# Nanobody variants against an HD domain-containing protein from Bacillota

Target sequence: MKEETNRCHRIIRHPLYCSQMDAIAADEKDRIYCGHNLQHALDVARIMRIYNGELALGISTDLIYAAALTHDIGRAVQYRTGIPHDRASAELAEQILPACGFDETETRQIAEAIRHHREYEKGSDISRTLGTLLCRADKESRLCFLCPAADTCKWPDTKKNHQLRI

Starting nanobody, numbered sequentially along the chain: QVQLVESGGGLVQPGGSLRLSCVASGFTVSDYYMNWFRQAPGKEREFVAGVLRNSGSTYYADSVKGRFTVSRDDAKNTVYLQMNSLKPEDTGVYYCKRFDITTLSDLWGQGTQVTVSS

Predicted complex (target, then binder):
Amino acid sequence: MKEETNRCHRIIRHPLYCSQMDAIAADEKDRIYCGHNLQHALDVARIMRIYNGELALGISTDLIYAAALTHDIGRAVQYRTGIPHDRASAELAEQILPACGFDETETRQIAEAIRHHREYEKGSDISRTLGTLLCRADKESRLCFLCPAADTCKWPDTKKNHQLRI
Amino acid sequence: QVQLVESGGGLVQPGGSLRLSCVASGFTVSDYYMNWFRQAPGKEREFVAGVLRNSGSTYYADSVKGRFTVSRDDAKNTVYLQMNSLKPEDTGVYYCKRFDITTLSDLWGQGTQVTVSS
């Protein structure tokens, strides 16, 4: 029985995950810039998995998908309180992941990757690698070349994705 | 009987200091995100500072960084806002807020007036 390969599906079904994602959708109803939905999280996960394989990093697929699925779940908290979403997302992940079968070490590695993925890296080798992949994949997942709001987007032109990545 | 009671507001000269208190009843402050907001006359409430649940890590609005310090005393079930180097722009009603990250719901205190004027 491969219960651990189904752990990431348990995240998607977790009541707290669902309620946070529903709140993000409500808070982003009129947003003209890049959104933060499940499709975005899965795009991030898939890009991370490609890099993990191509660079032979050896990180389990469960850790990659769990980090990607949970990295933005604090967005509604940020909209409503001003607390940065990476900190809120990490705290929510620390509550959700154990309920989905992730052990204490796995949960800490994922939460630290989320908490620091937009900063210089500290922590374990796995947390730093996850955070680096997460940051890279998050940026590369965006279709700036199709974005109708590109002219007013806060990203500088050098950060934007002007072409399809393959 | 769940409530938040702010105190410590008052009139102070520019450059002065005040310490606000938010005493919580009916729940444990460390289980929730605890925030301070303020509202100047004719303006919207704005975030000032916050304390994350459990860890107690703190956050500040850019306008108050380096001047204000938020803290939490779990034994007294109380959140504090130490306000130093006060400016006239800091004038307003200061509210304590409990935010429940799991239900996304707010509990507000009644507020305490802070007036910074010469």
């Amino acid at each position: 029985m491969k219960e651990e390969t189904n752990r990431c599906h348990r995240i998607i079904r977790h009541p707290l995950y669902c309620s946070q994602m529903d709140a993000i959708a409500a808070d982003e109803k009129d947003r003209i810039y890049c959104g933060h939905n499940l499709q975005h999280a899965l795009d991030v996960a898939r890009i991370m998995r490609i890099y993990n394989g191509e660079l032979a990093l050896g990180i389990s697929t469960d850790l990659i998908y769990a980090a990607a699925l949970t990295h933005d779940i604090g967005r509604a908290v940020q909209y409503r309180t001003g607390i940065p979403h990476d900190r809120a997302s990490a705290e929510l992940a620390e509550q959700i992941l154990p309920a989905c079968g992730f052990d204490e070490t796995e949960t800490r590695q994922i939460a630290e990757a989320i908490r620091h993925h937009r900063e210089y890296e500290k922590g374990s080798d796995i947390s730093r690698t996850l955070g680096t992949l997460l940051c890279r994949a998050d940026k590369e997942s965006r279709l700036c070349f199709l974005c109708p709001a590109a002219d007013t987007c806060k990203w500088p032109d050098t950060k934007k994705n002007h072409q399809l990545r393959i | 009987q769940v409530q938040l009671v702010e105190s410590g507001g008052g009139l102070v000269q520019p450059g002065g200091s005040l310490r606000l208190s938010c005493v919580a009843s009916g729940f444990t402050v460390s289980d929730y995100y605890m925030n301070w907001f303020r509202q100047a006359p004719g303006k919207e409430r704005e975030f000032v500072a916050g304390v994350l649940r459990n860890s107690g890590s703190t956050y500040y609005a850019d306008s108050v960084k380096g001047r204000f310090t938020v803290s939490r005393d779990d034994a007294k079930n109380t959140v504090y806002l130490q306000m130093n180097s006060l400016k006239p722009e800091d004038t307003g009603v200061y509210y304590c807020k409990r935010f429940d990250i799991t239900t996304l719901s707010d509990l507000w205190g009644q507020g305490t007036q802070v007036t910074v004027s010469s």

All structures and changes in binding described here are computational predictions that no measurement has confirmed.

## CDR3 and the neighboring loops

The first variant combines F99W and L104K in the binder's CDR3. F99 rests against target V77 and T81, while L104 only grazes target S19, Q20, A23, V77 and R80. The pair is predicted to bind more weakly than the starting design. No reliable pose emerges, so excess bulk at 99 and a new charge near target R80 are only possible explanations.

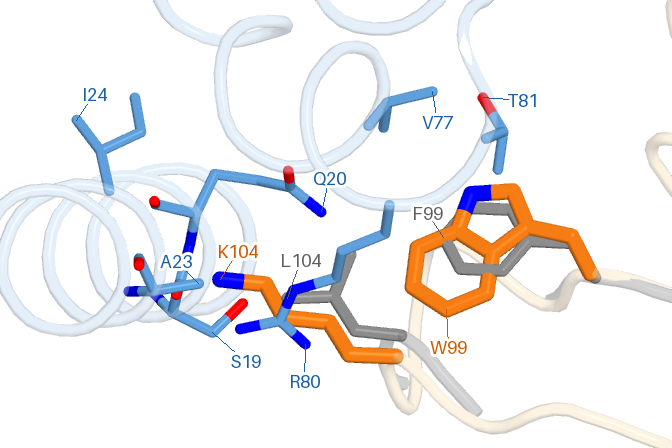
F99W and L104K overlaid on the starting pose near target V77, R80 and T81, with old side chains gray, new ones orange and target residues blue. Each close-up shows one of several predicted models, with close polar atoms joined by dashes; the text follows the consensus of the predictions, so the two can differ.

S55E, I101F and T102H are made together. Binder S55 lightly contacts target E91, and T102 meets target L16. Binder I101 lies against target V77 and L92, with a backbone hydrogen bond to Q20. This combination is computed to be unfavorable, and its placement is uncertain. Repulsion from target E91 or crowding by the larger rings could be responsible.

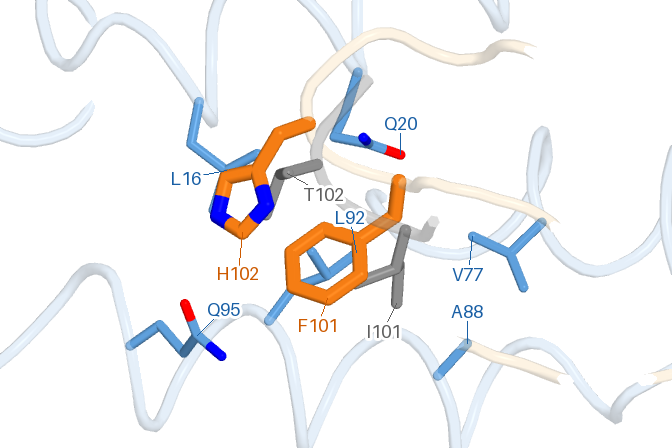
I101F and T102H with target L16, Q20, V77 and L92.

Y33G and S57G remove a side chain each from CDR1 and CDR2. Binder Y33 contacts target V77, I83 and E91, hydrogen-bonding to the last, whereas S57 just brushes target R87. The variant is predicted to destabilize the complex and cannot be placed reliably. The glycines may both remove contact surface and loosen the loops.

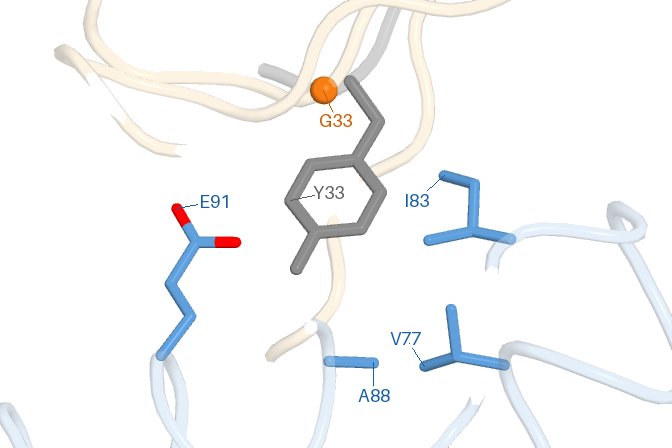
Y33G with target V77, I83 and E91.

F99Y adds a hydroxyl to the binder ring that sits against target V77 and T81. The variant is predicted to bind more tightly and becomes the current lead. Y99 keeps both contacts and also meets target R80, forming a hydrogen bond that probably helps. Binder N35 now touches target T81, although I101 loses V77.

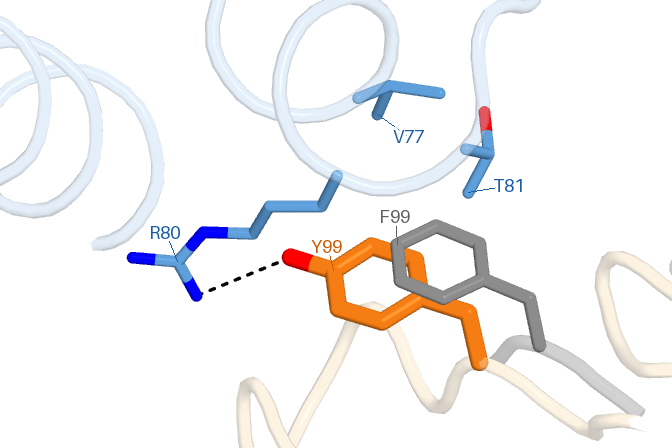
F99Y with target V77, R80 and T81.

Y33M and Y99Q replace two binder tyrosines. Y33 contacts target V77, I83 and E91, while Y99 covers target V77, R80 and T81, and each makes a hydrogen bond. The pair is computed to be strongly unfavorable relative to the current lead. There is no dependable pose to inspect, but flexible side chains may cover this surface poorly where two rings lay before.

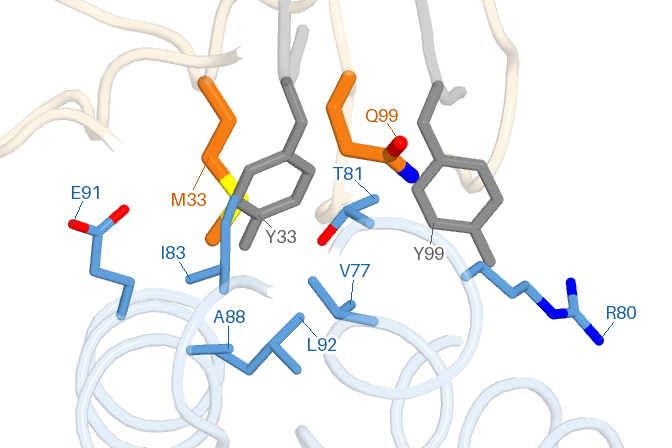
Y33M and Y99Q with target V77, R80, T81, I83 and E91.

## CDR2 and the surface around target T81 and R87

L52E puts an acid in place of a CDR2 leucine that contacts target I83 and E91. It is predicted to stabilize the complex greatly, and this variant becomes the current lead. E52 keeps the I83 contact and forms a salt bridge with target R87, the likely source of the gain. Binder N35 also gains a hydrogen bond to the target T81 backbone, and I101 regains V77. Binder Y33 no longer lies against E91, and L104 loses a contact with target A23 and a backbone hydrogen bond to R80.

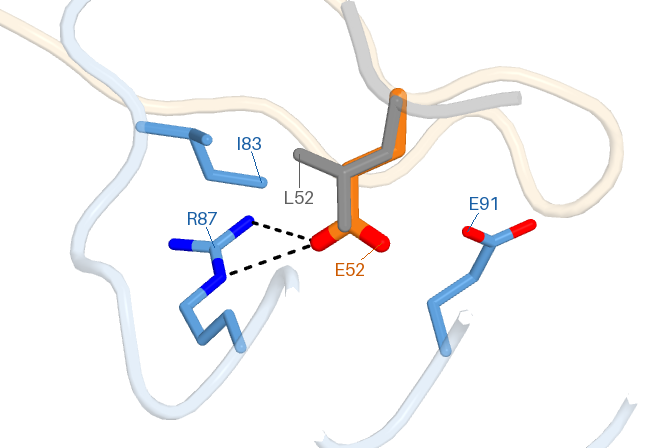
L52E with target I83, R87 and E91.

The next variant carries Y33I, Y99F and D106T. Binder Y33 touches target V77, T81 and I83 and hydrogen-bonds to E91. Y99 lies along target V77, R80 and T81, hydrogen-bonding to R80, while D106 in CDR3 has no persistent contact. Together the mutations are predicted to tighten binding, and all three are carried forward. I33 touches only T81, F99 keeps its neighbors without the hydrogen bond, and T106 stays off the target. Binder Y59 gains a hydrogen bond to the T81 backbone. Both tyrosine hydrogen bonds thus appear dispensable here, though no single mutation can be credited.

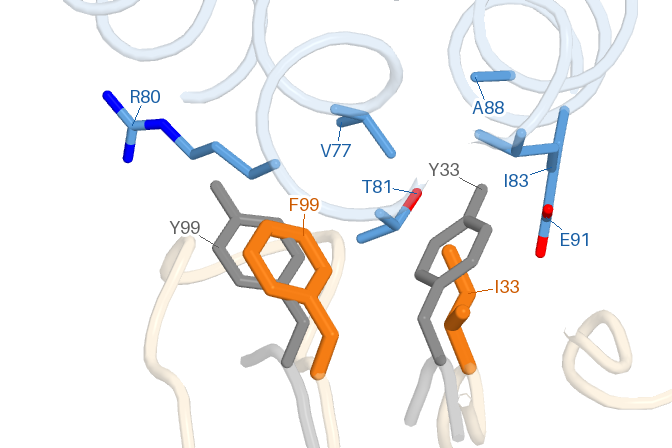
Y33I and Y99F with target V77, R80, T81, I83 and E91.

Y59R changes the CDR2 tyrosine that hydrogen-bonds to the target T81 backbone and lies across the loop of G82, I83 and P84. Binding is predicted to be much weaker, with no well-defined pose. Arginine probably cannot reproduce the ring's broad fit, and its charge may be unwelcome near target R87.

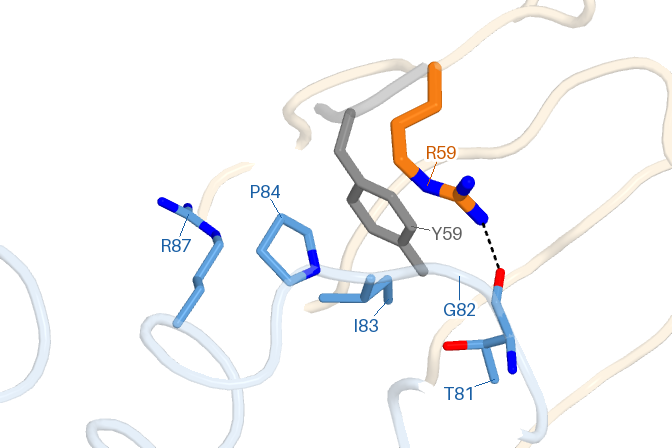
Y59R with target T81, G82, I83, P84 and R87.

S57A and Y59G shorten binder S57, which skims target R87, and Y59, which spans target T81 to P84. The pair is predicted to destabilize the complex severely. A57 still skims R87, but G59 makes no lasting contact. Binder R53 and the T58 backbone lose hydrogen bonds to target Q95 and R87, respectively. New contacts from binder I33, I101 and L104 do not compensate, nor does E52 moving away from target E91. Taken with Y59R, this points to the missing tyrosine as the main cause.

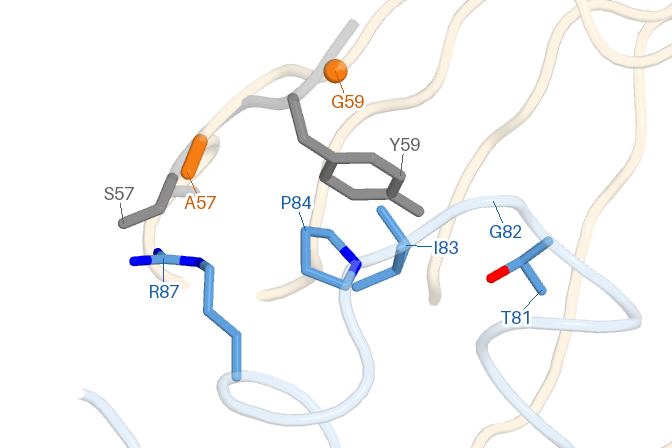
S57A and Y59G with target T81, G82, I83, P84 and R87.

## CDR3 and CDR1 along the target helices

T102N and L104H alter binder T102, which meets target L16, and L104, which has only glancing contacts, including target Q20 and R80. The result is computed to be highly unfavorable, and the nanobody adopts a different pose. N102 now touches target R31, I32 and Y33 and hydrogen-bonds to the I32 backbone. H104 hydrogen-bonds to target R31 and contacts Y79. These contacts belong to another arrangement and say little about either mutation at the original site.

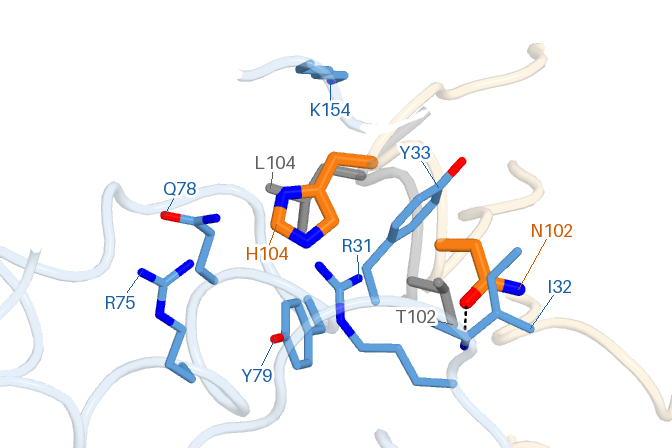
T102N and L104H near target R31, I32, Y33 and Y79, with the previous binder overlaid on the new pose.

K97E reverses the charge of a CDR3 lysine that hydrogen-bonds to the target R80 backbone. The variant is predicted to bind far more weakly. E97 has no steady partner, and binder I33 and N35 both lose target T81, although I101 gains A88. A carboxylate cannot donate a hydrogen bond to a backbone carbonyl, and losing that anchor may loosen the neighboring contacts.

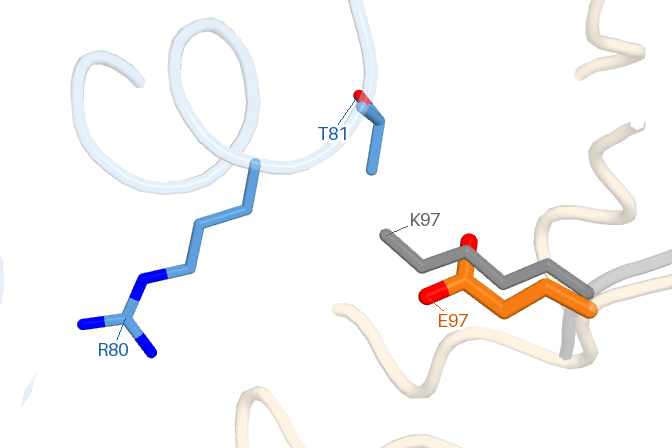
K97E with target R80 and T81.

N35D is paired with N54Q. Binder N35 in CDR1 touches target T81 and hydrogen-bonds to its backbone, whereas N54 in CDR2 has no stable contact. A large destabilization is predicted, and the pose is unresolved. The loss of the amide donor at 35 is the likelier cause, although the variant does not isolate it.

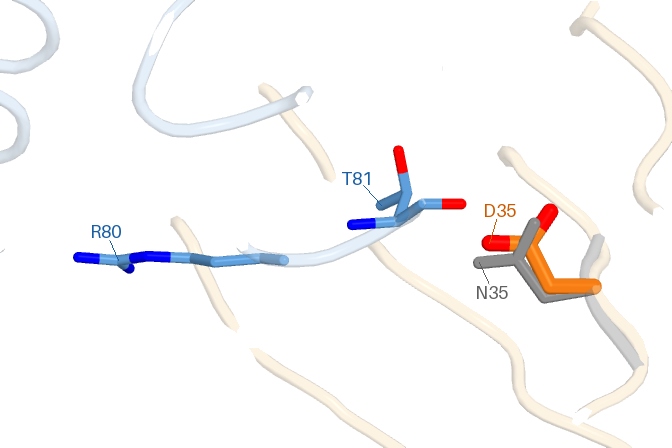
N35D overlaid on the current lead's pose, with target R80 and T81.

## The charged patch and the nonpolar contacts beside it

E52R and L104Y come next. Binder E52 contacts target I83 and forms a salt bridge with R87, close to the like-charged E91, while L104 grazes target residues including A23 and R80. The pair is computed to be very unfavorable and yields no trustworthy pose. Arginine at 52 would face a like charge in R87, which fits the result of L52E, but the bulk of Y104 may also contribute.

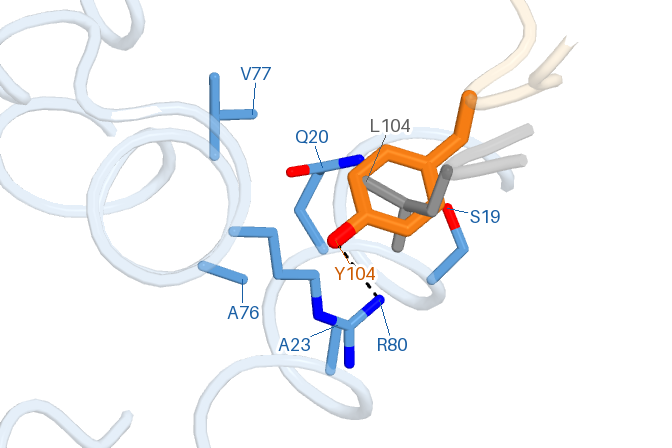
L104Y with target S19, Q20, A23, A76, V77 and R80.

M34F and R53L change binder M34, which has no sustained target contact, and R53, which forms a salt bridge with target E91 and a hydrogen bond with Q95. Much weaker binding is predicted, and the nanobody's position is uncertain. Leucine can make neither polar interaction, though F34 might separately disturb the nanobody's core.

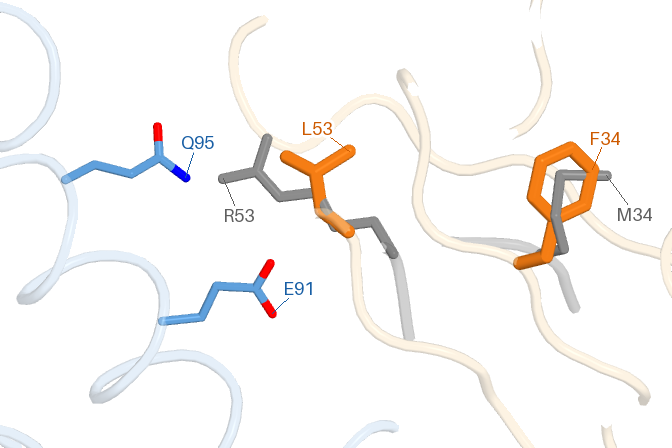
M34F and R53L with target E91 and Q95.

I101V trims the binder residue that contacts target V77 and L92 and hydrogen-bonds through its backbone to Q20. Predicted binding is essentially unchanged, and the current lead is kept. V101 loses V77 but retains L92 and the hydrogen bond, suggesting that the extra carbon matters little.

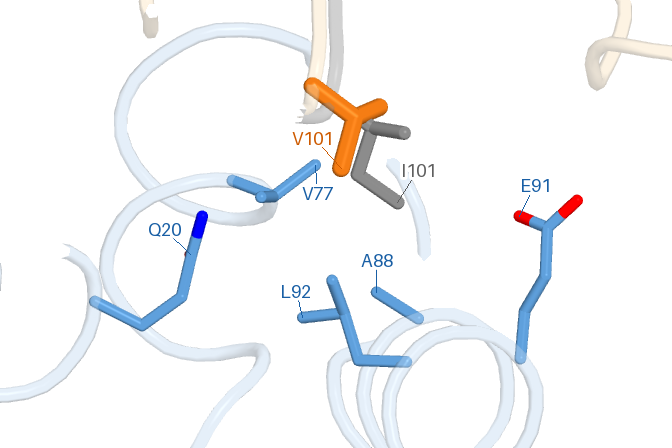
I101V with target Q20, V77 and L92.

I33L and S57F replace binder I33, which touches target T81, and S57, which only just reaches target R87. The pair is predicted to stabilize the complex and becomes the current lead. L33 contacts both T81 and I83, and F57 lies against R87, while binder T58 loses its backbone hydrogen bond to R87. Broader nonpolar contact and an aromatic ring beside arginine are both plausible benefits, and they cannot be separated here.

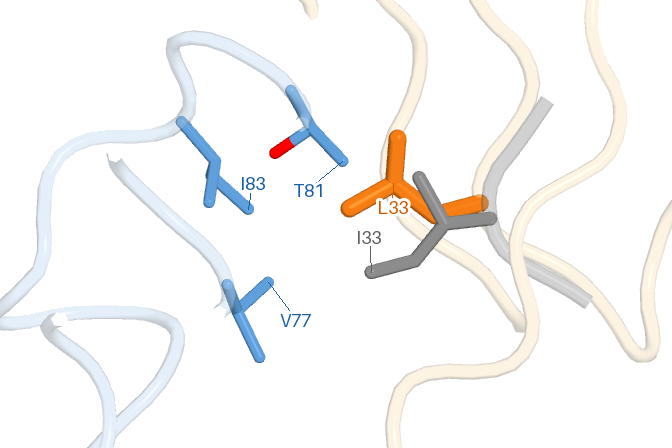
I33L with target V77, T81 and I83.

T102I makes the binder residue beside target L16 more hydrophobic. The mutation is computed to be about neutral and is not carried forward. I102 keeps L16 and adds target Q95, while binder F57 reaches target P84 and L104 settles against Q20. The contacts do not explain why no gain follows.

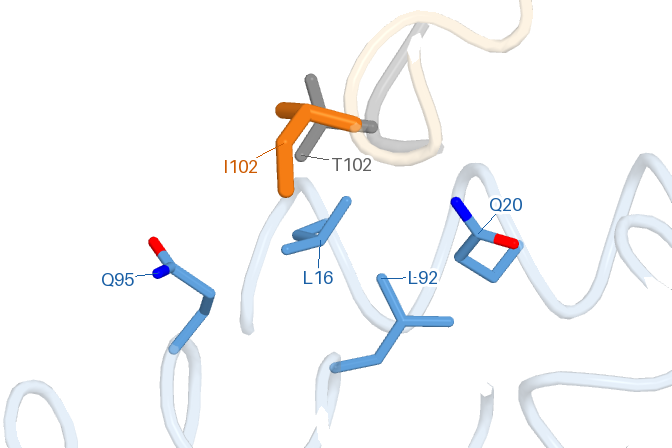
T102I with target L16, Q20, L92 and Q95.

## The interface as a whole

The best design carries Y33L, L52E, S57F and D106T, with position 99 back to phenylalanine. It is predicted to bind far more tightly than the starting nanobody, and its interface is modelled with confidence.

Final sequence: QVQLVESGGGLVQPGGSLRLSCVASGFTVSDYLMNWFRQAPGKEREFVAGVERNSGFTYYADSVKGRFTVSRDDAKNTVYLQMNSLKPEDTGVYYCKRFDITTLSTLWGQGTQVTVSS

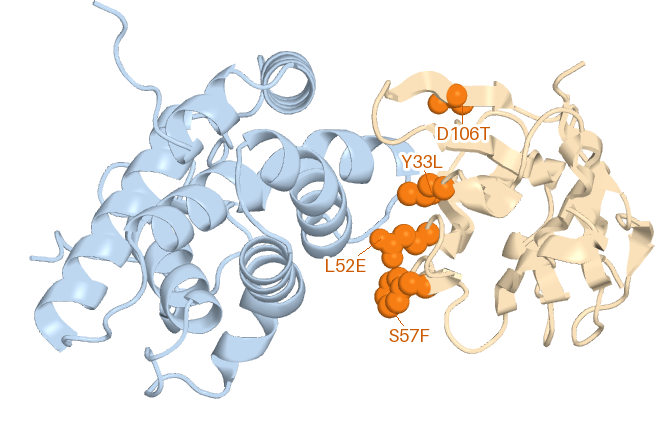
The final complex, with the target pale blue, the binder pale orange and the side chains that differ from the start shown as orange spheres.

The predictions favor complementary charges in CDR2: an acid at binder 52 for target R87, and arginine at 53 for target E91 and Q95. They also favor hydrogen-bond donors aimed at the target backbone, with binder K97 at R80 and both N35 and Y59 at T81. The Y59 ring also covers the target's G82–P84 loop, flanked by framework F47 on T81 and G82.

Around these anchors, the favored side chains are phenylalanine or tyrosine at binder 99 over target V77, R80 and T81, and isoleucine or valine at 101 against target L92. Leucine at 33, meeting target T81 and I83, and phenylalanine at 57, beside target R87, are favored as a pair. Position 102 accepts threonine or isoleucine.

The clearest changes to avoid are an acid at 97 and loss of the tyrosine at 59. The predictions also disfavor an acid at 35, a base at 52, leucine at 53, tryptophan or glutamine at 99, and lysine, histidine or tyrosine at 104, although each of these appears only alongside another mutation.